Engineer: This site on a DUF3316 domain-containing protein from Vibrionales mixes charged, polar and hydrophobic side chains across helices, strands and loops. How does a nanobody cover the greasy parts without burying charges that have no partner?

The target sequence is MKLLSMMTVIATTSLFSFQAMGSGVYHRAAVESKIFKGDVVASQSQAYESGKQIWMEINGKSSYELSKILPQASEKVDVRSFEIRNGSIKVKETMNSSGEINFVPMVKVDFKYNYRPSF

The starting nanobody is QVQLVESGGGLVQAGGSLRLSCGASGTTSNILSMGWYRQASGKQRELVASIFLFGSTIYADSVKGRFTISRDNAKNTVYLQMNSLKPEDTAVYYCKAGQLSPGGSESYWGQGTQVTVSS

Predicted structure:
């Protein structure tokens, strides 16, 4: 039997873009968010600690490094323009088949960057 | 893709020690966490220990003080030192790596290594 636990961290991208001015050849600005799920853990405190570590590792990355992990689709992005705006941690409770409650950190990362739209 | 190879499992008497190793290969950039899960016969897979890129650790309550996780980032290798082993530590131990990517965070698992603690 195959256990389909959270073997793959599910990332969701909520795209909220407006037609704002970007700098130079990168005419548009994007404001987006992405949710990073961490590992299933046995306690709420472990989940918050895990979420904090995930946030700190993402927030500590350079703009170039962020450009490699944040955009879902390939636009012509300015790899020097990525900025983390803020983040939040929520903890999701899950029930396993034995009736035990486990915890999953959900780290939402809000960010912005500049790009050149393709036509 | 990341491939994980575990080693160090085996049979040991209660009170004894084992050291597990897990090496990561393949596309190993942006691995932010590595750790160990275990699954005893008839039980759900549970987190044993996890270590993040900057050295922060999380342990299951049942192993605190007896197990120590460590990481060699240059070798992309994680170790689990298991001391004062008890029969209830008997399980298949799985290495896990969490990696950031444009598709979000992804989890990779090893094949598992059996640890059997006899009374």
């Amino acid at each position: 039997m195959k256990l389909l636990s959270m073997m793959t961290v599910i990332a969701t991208t909520s795209l909220f873009s407006f037609q704002a001015m970007g700098s130079g050849v990168y005419h548009r600005a994007a404001v987006e968010s992405k949710i990073f799920k961490g590992d299933v853990v046995a306690s709420q405190s472990q989940a918050y600690e895990s979420g904090k570590q995930i946030w700190m590792e993402i927030n500590g990355k350079s703009s170039y490094e962020l450009s490699k992990i944040l955009p879902q689709a390939s636009e012509k992005v300015d790899v020097r323009s990525f900025e983390i705006r803020n983040g939040s941690i929520k903890v999701k409770e899950t029930m396993n088949s034995s009736g035990e409650i486990n915890f999953v950190p959900m780290v939402k990362v809000d960010f912005k960057y500049n790009y050149r739209p393709s036509f | 893709q990341v491939q994980l190879v575990e080693s160090g499992g085996g049979l040991v008497q209660a009170g004894g020690s084992l050291r597990l190793s897990c090496g990561a290969s393949g596309t190993t950039s942006n691995i932010l966490s590595m750790g160990w899960y275990r699954q005893a016969s008839g039980k759900q897979r549970e987190l044993v220990a996890s270590i993040f890129l900057f050295g922060s650790t999380i342990y299951a309550d049942s192993v605190k003080g007896r197990f120590t996780i460590s990481r060699d980032n240059a070798k992309n290798t994680v170790y689990l030192q298991m001391n004062s082993l008890k029969p209830e530590d008997t399980a298949v131990y799985y290495c896990k790596a969490g990696q950031l990517s444009p598709g979000g965070s992804e989890s990779y698992w090893g094949q598992g290594t059996q640890v059997t603690v006899s009374s």

Analyst: Every structure and outcome here is computed, and none is measured. At the start, the binder's CDR2 lies along the target helix from Q46 to E57, while CDR3 reaches target K34, F36, D39 and I69. Each variant is compared with the reference, the best design so far.

Engineer: What does N30L/F52Q do to the binder?

Analyst: It is predicted to destabilize the complex greatly. In CDR1, N30 hydrogen-bonds to target K61, and in CDR2, F52 rests against target S50, Q53 and E57. The variant has no reliable placement. Leucine cannot make that bond and glutamine lacks the broad ring, so either change could be responsible.

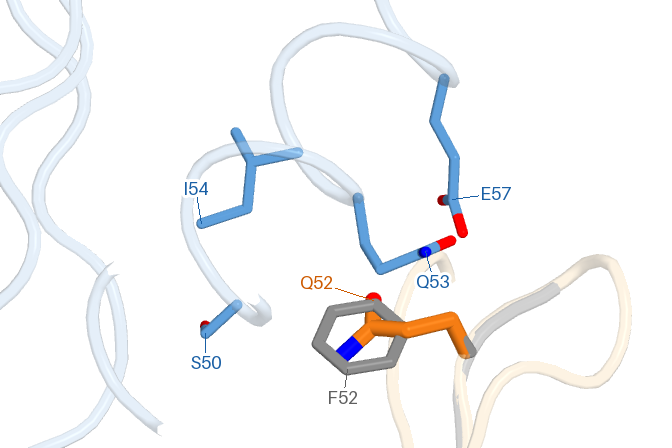
F52Q is laid onto the reference pose near target S50, Q53 and E57, with the old side chain gray, the new one orange and target residues blue. Only one of the repeated predictions is pictured each time, with dashes for its possible hydrogen bonds; the text follows the consensus of the predictions, so the two can differ.

Engineer: And L100N/S101F, in CDR3?

Analyst: That comes out behind in the prediction, with an uncertain pose. L100 sits among target F36, I58 and I69, whereas S101 only grazes the surface. Polar asparagine probably suits that hydrophobic patch poorly, though the bulky phenylalanine may contribute.

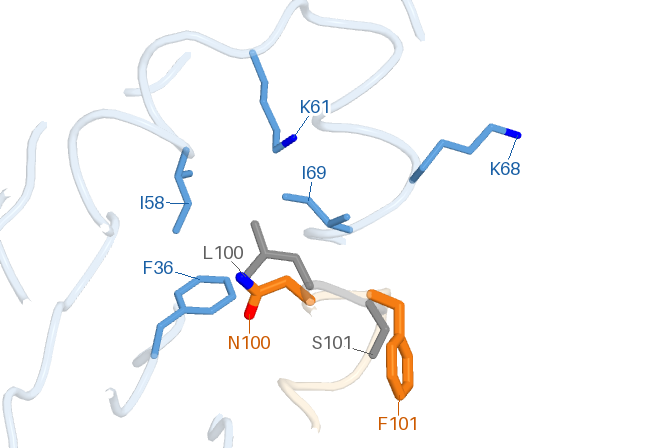
L100N/S101F is overlaid on the reference pose beside target F36, I58 and I69.

Engineer: How does F52S/F54L/G104Y fare?

Analyst: It is predicted to be very harmful. Both CDR2 rings lie against the target helix and touch E57, while G104 in CDR3 skims target K34 and F36. No dependable pose emerges, perhaps because aromatic surface is lost or because the loop needs glycine's flexibility.

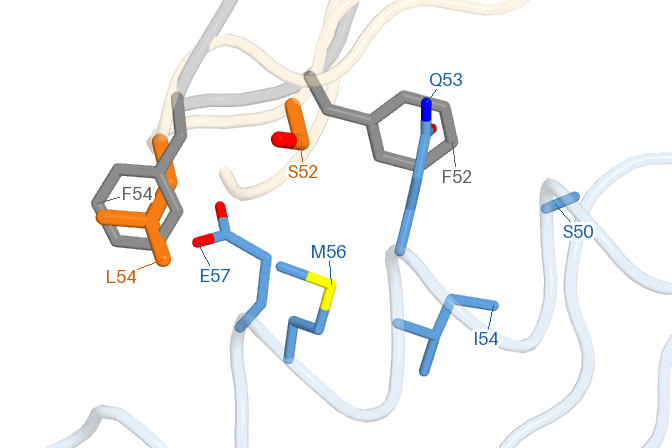
F52S/F54L is shown with target S50, Q53 and E57.

Engineer: What about L32F/S105L?

Analyst: The prediction is about level, so the reference stays. In CDR1, F32 keeps leucine's contact with target E57 and adds I54. In CDR3, L105 settles against target F36 and I54. However, the pose shifts and binder L53 loses its backbone hydrogen bond to target E57, which may offset the added packing.

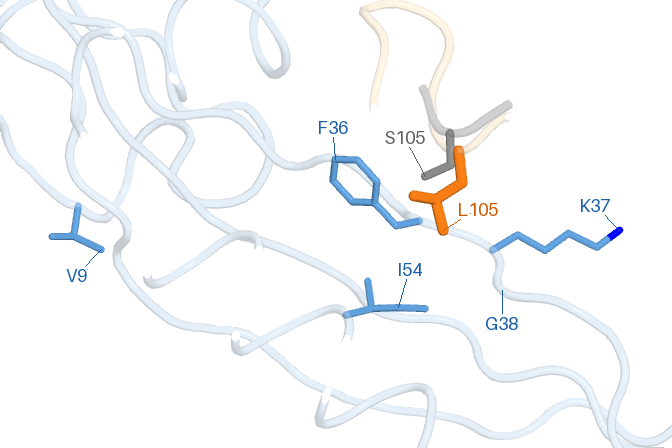
S105L is shown near target F36, K37 and I54.

Engineer: What happens with F54V/G104L/S105D?

Analyst: It falls far behind in the prediction and cannot be placed reliably. Valine removes the ring that meets target E57, leucine restricts the glycine position, and aspartate brings a charge near target V9, F36 and K37. Their effects cannot be separated.

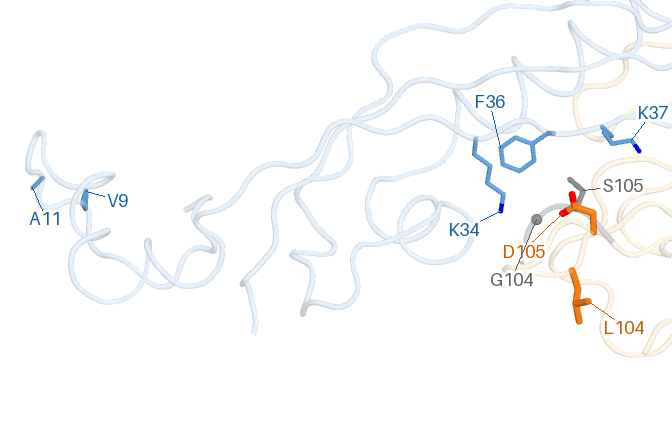
G104L/S105D appears with target V9, K34, F36 and K37.

Engineer: And N30Y/I58K?

Analyst: This pair is predicted to destabilize the complex severely, leaving the pose unresolved. It replaces the asparagine bonded to target K61 and the CDR2 isoleucine lying against target Q46 and S50. Losing that bond or partly burying a lysine could be costly.

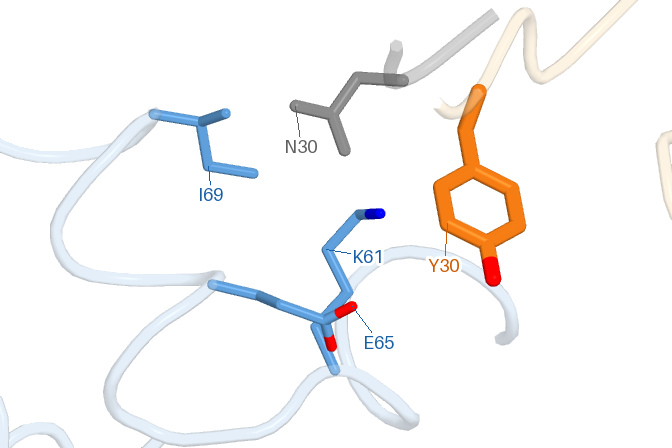
N30Y is laid onto the reference pose near target K61, E65 and I69.

Engineer: What does Y59Q/S105L give?

Analyst: It comes out ahead in the prediction and becomes the reference. Position 59 in CDR2 keeps its hydrogen bond to target Q46, which uses the backbone. L105 rests on target I54, where serine offers little contact. Covering that hydrophobic side chain plausibly helps, but S105L brings no net gain alongside L32F, so Y59Q may matter too.

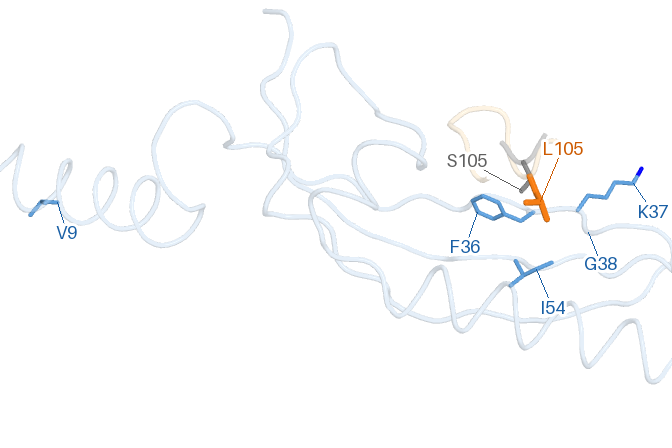
S105L is shown with target F36, G38 and I54.

Engineer: From there, L32Y/S56A?

Analyst: It is predicted to be harmless but no better, and is not kept. Y32 touches target I54 and E57, as leucine now does. In CDR2, A56 stays against target Q53 but lacks the hydroxyl that bonds to it. Binder L105 gains contact with target F36, possibly compensating.

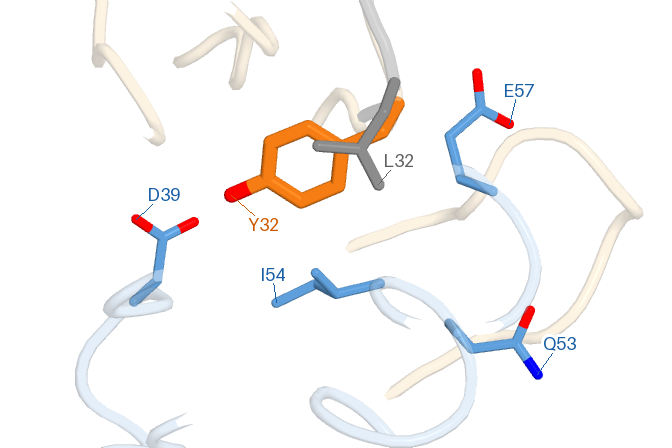
L32Y appears beside target Q53, I54 and E57.

Engineer: How about I58E/S101W?

Analyst: The prediction puts it far behind, with no trustworthy pose. Binder I58 lies against target Q46, E49 and S50, so glutamate there might be repelled by E49. Tryptophan could also crowd the CDR3 loop near target K34 and I69.

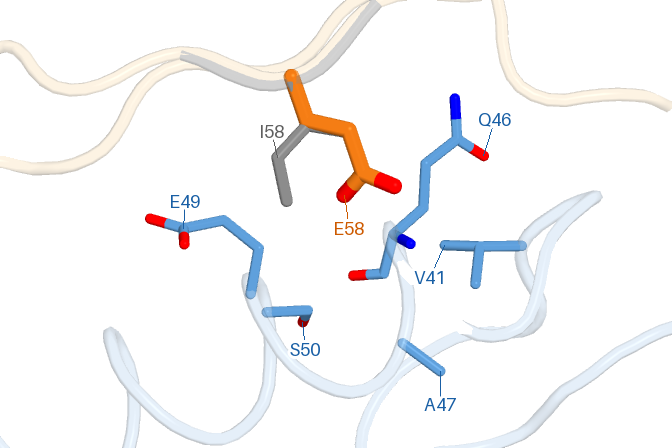
I58E is overlaid on the reference pose by target Q46, E49 and S50.

Engineer: And S101V/P102R/L105Y?

Analyst: It roughly ties in the prediction, and the reference stands. V101 remains peripheral. R102 trades a backbone hydrogen bond to target K34 for contact with K68 and a bond to the backbone of P71. Y105 spreads over target K37, G38 and I54 and bonds to D39. Binder S33 also gains a bond to target D39, but binder S107 loses its own, and binder I58 leaves target S50. Gains and losses seem to cancel.

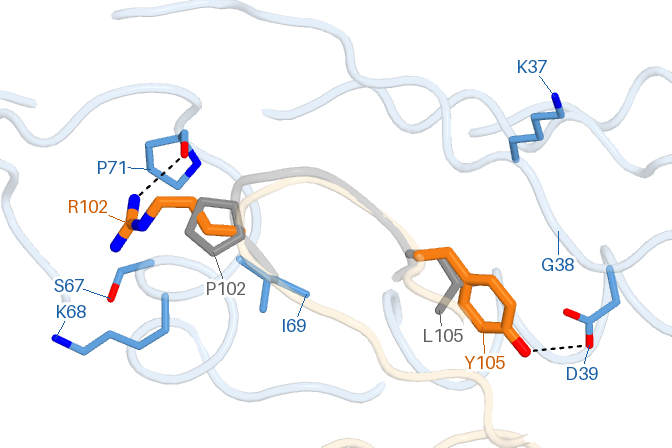
P102R/L105Y is shown with target K37, D39, K68 and P71.

Engineer: What of P102L/G103N/S107F?

Analyst: It is predicted to stabilize the complex, and all three changes carry forward. L102 keeps the backbone bond to target K34 and adds packing against K68, I69 and P71. N103 hardly engages the target. F107 lies over target G38 and D39, giving up serine's bond to D39, while framework Y37 of the binder gains one. The likely benefit is more buried surface with the aspartate still partnered.

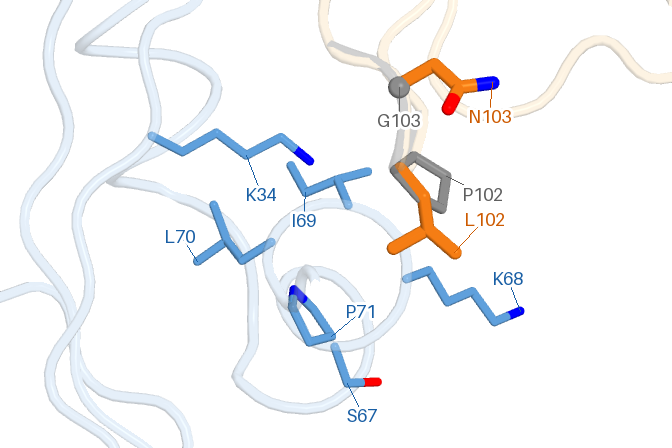
P102L/G103N appears near target K34, K68, I69 and P71.

Engineer: What does L32F/L53I/G104L do?

Analyst: It is predicted to be very harmful, and its placement is uncertain. L32 contacts target I54 and E57, and the backbone of L53 bonds to that glutamate. Since F32 is tolerated in an earlier variant, suspicion falls more on branched isoleucine distorting CDR2 or on losing G104.

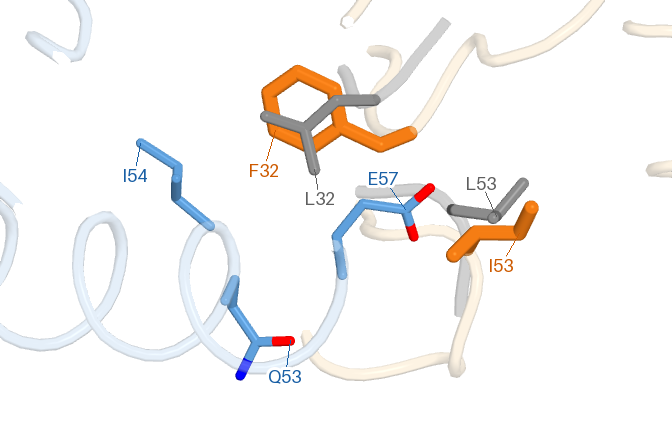
L32F/L53I is shown with target Q53, I54 and E57.

Engineer: And K96F/L102F?

Analyst: That comes out far behind in the prediction. K96 in CDR3 forms a salt bridge with target D39, which phenylalanine scarcely reaches. F102 keeps the backbone bond but meets target L70 in place of K68, I69 and P71. Depriving the aspartate of its countercharge is a plausible cause, though the altered packing may share the blame.

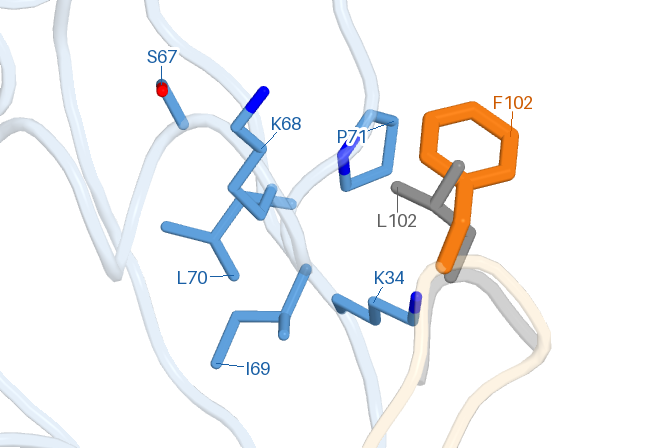
L102F appears among target K34, K68, I69, L70 and P71.

Engineer: How does F54K/S101I/N103E compare?

Analyst: It is predicted to destabilize the complex. Binder K54 only brushes target M56 and E57, so an opposite charge does not appear to replace the ring's packing on that glutamate. I101 and E103 stay marginal, and binder L102 loses contact with target P71.

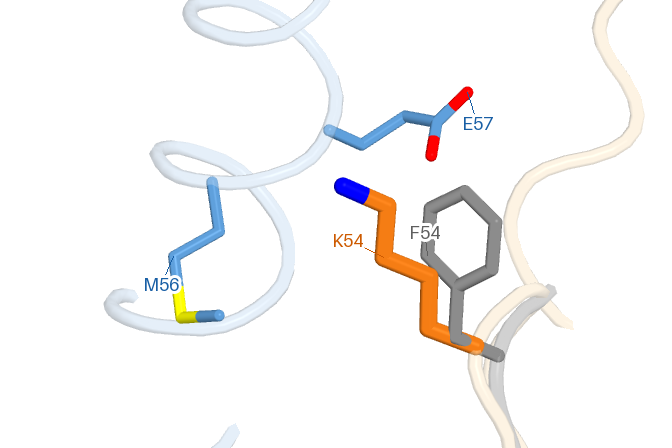
F54K is shown beside target M56 and E57.

Engineer: What about F52K/F54Y?

Analyst: It trails by a wide margin in the prediction, without a settled pose. F52 covers target S50 and Q53, and flexible, charged lysine is probably a poor substitute. Y54 retains a ring at the position facing target E57, but its hydroxyl may have a cost too.

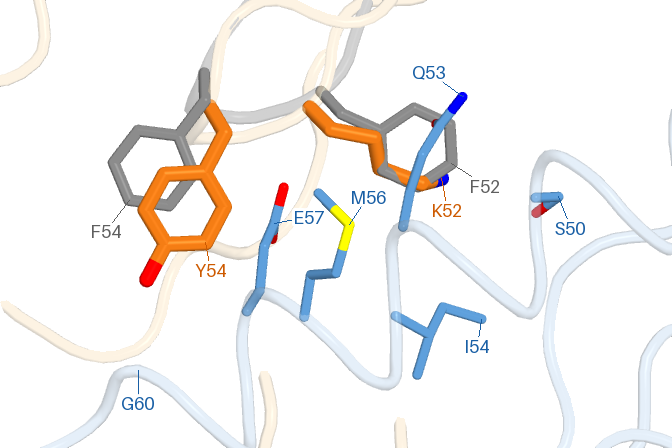
F52K/F54Y appears with target S50, Q53, M56 and E57.

Engineer: And L32H/Q59N?

Analyst: This is predicted to stabilize the complex greatly, and it becomes the reference. H32 nestles against target Q53 and I54 and hydrogen-bonds to E57. Histidine offers both a flat surface and a donor, which may suit this boundary between hydrophobic and acidic residues. N59 loses the backbone bond to target Q46, and binder K96 and F107 lose some packing. The contacts point toward histidine, although neither change appears alone.

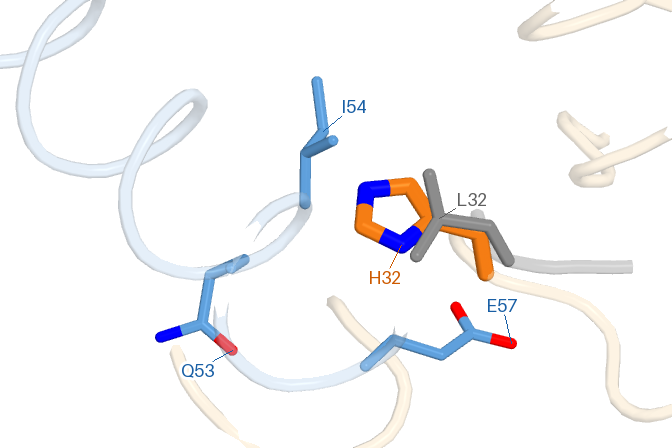
L32H is shown with target Q53, I54 and E57.

Engineer: What happens with H32S/L102E?

Analyst: It is predicted to be harmful. S32 still bonds to target E57 and the E102 backbone to target K34, but both positions lose their packing, and binder L105 leaves target I54. Hydrogen bonds alone seem unable to replace the covered surface.

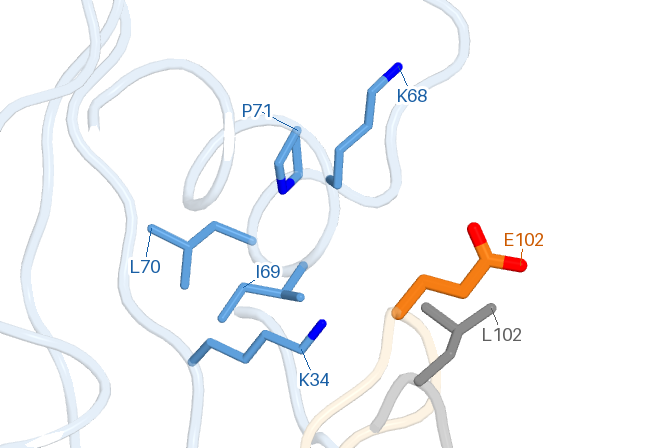
L102E appears near target K34, K68, I69 and P71.

Engineer: How about N59T/L105V?

Analyst: The predicted effect is neutral, so the reference is unchanged. T59, like asparagine, only skims target Q46. V105 meets target F36 instead of I54, and binder F107 regains target G38. One hydrophobic contact apparently substitutes for another.

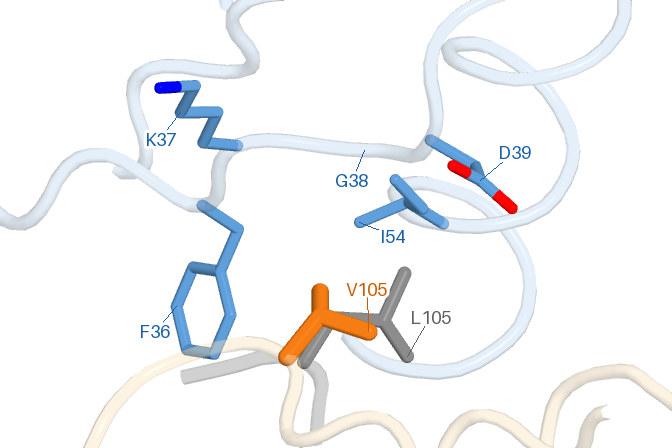
L105V is shown with target F36, G38 and I54.

Engineer: And H32Y/G98N?

Analyst: It lands far behind in the prediction, with no reliable pose. Tyrosine may be too long to reproduce histidine's bond to target E57, although it is tolerated earlier in place of leucine. G98 in CDR3 has no consistent target contact, so contacts cannot explain any part it plays.

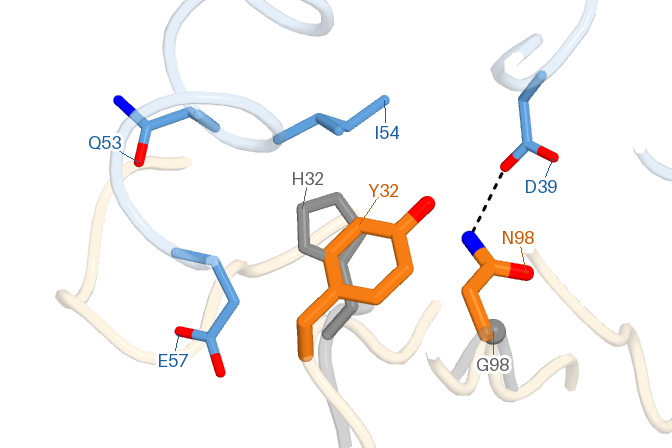
H32Y/G98N appears with target D39, Q53, I54 and E57.

Engineer: Which design is best overall?

Analyst: The one carrying L32H/Y59N/P102L/G103N/S105L/S107F. It comes out far ahead of the start in the prediction, with a confidently modelled interface.

Its sequence is QVQLVESGGGLVQAGGSLRLSCGASGTTSNIHSMGWYRQASGKQRELVASIFLFGSTINADSVKGRFTISRDNAKNTVYLQMNSLKPEDTAVYYCKAGQLSLNGLEFYWGQGTQVTVSS

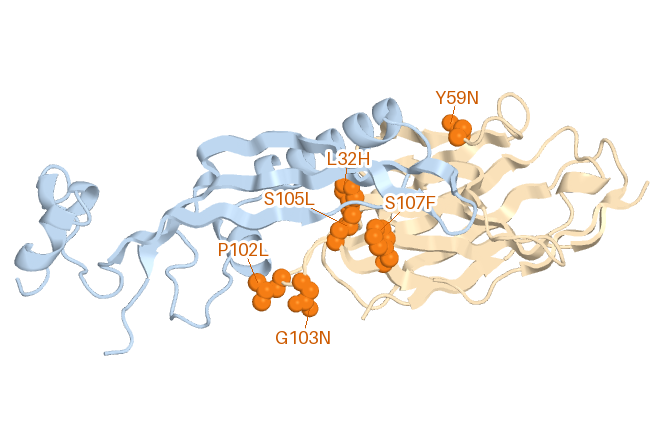
The whole final complex shows the target in pale blue and the binder in pale orange, with side chains that differ from the start as orange spheres.

Engineer: So what does this target want from a binder?

Analyst: The changes come in groups, so each preference is an inference. Along the target helix, the predictions favor histidine at binder position 32, packing while bonding to target E57, with phenylalanines at 52 and 54 and isoleucine at 58. In CDR3 they favor aliphatic side chains: L100 against target F36 and I58, L102 against target K68, I69 and P71, and L105 against target I54, though valine or tyrosine is tolerated there. Around target D39, they favor the binder's K96 salt bridge, Y37 hydrogen bond and F107 ring.

They disfavor charged or polar replacements at binder 52, 54, 58 and 100, removal of K96 and, less clearly, replacement of N30, G98 or G104. Overall, they favor adding snug packing while target D39 and E57 keep polar partners.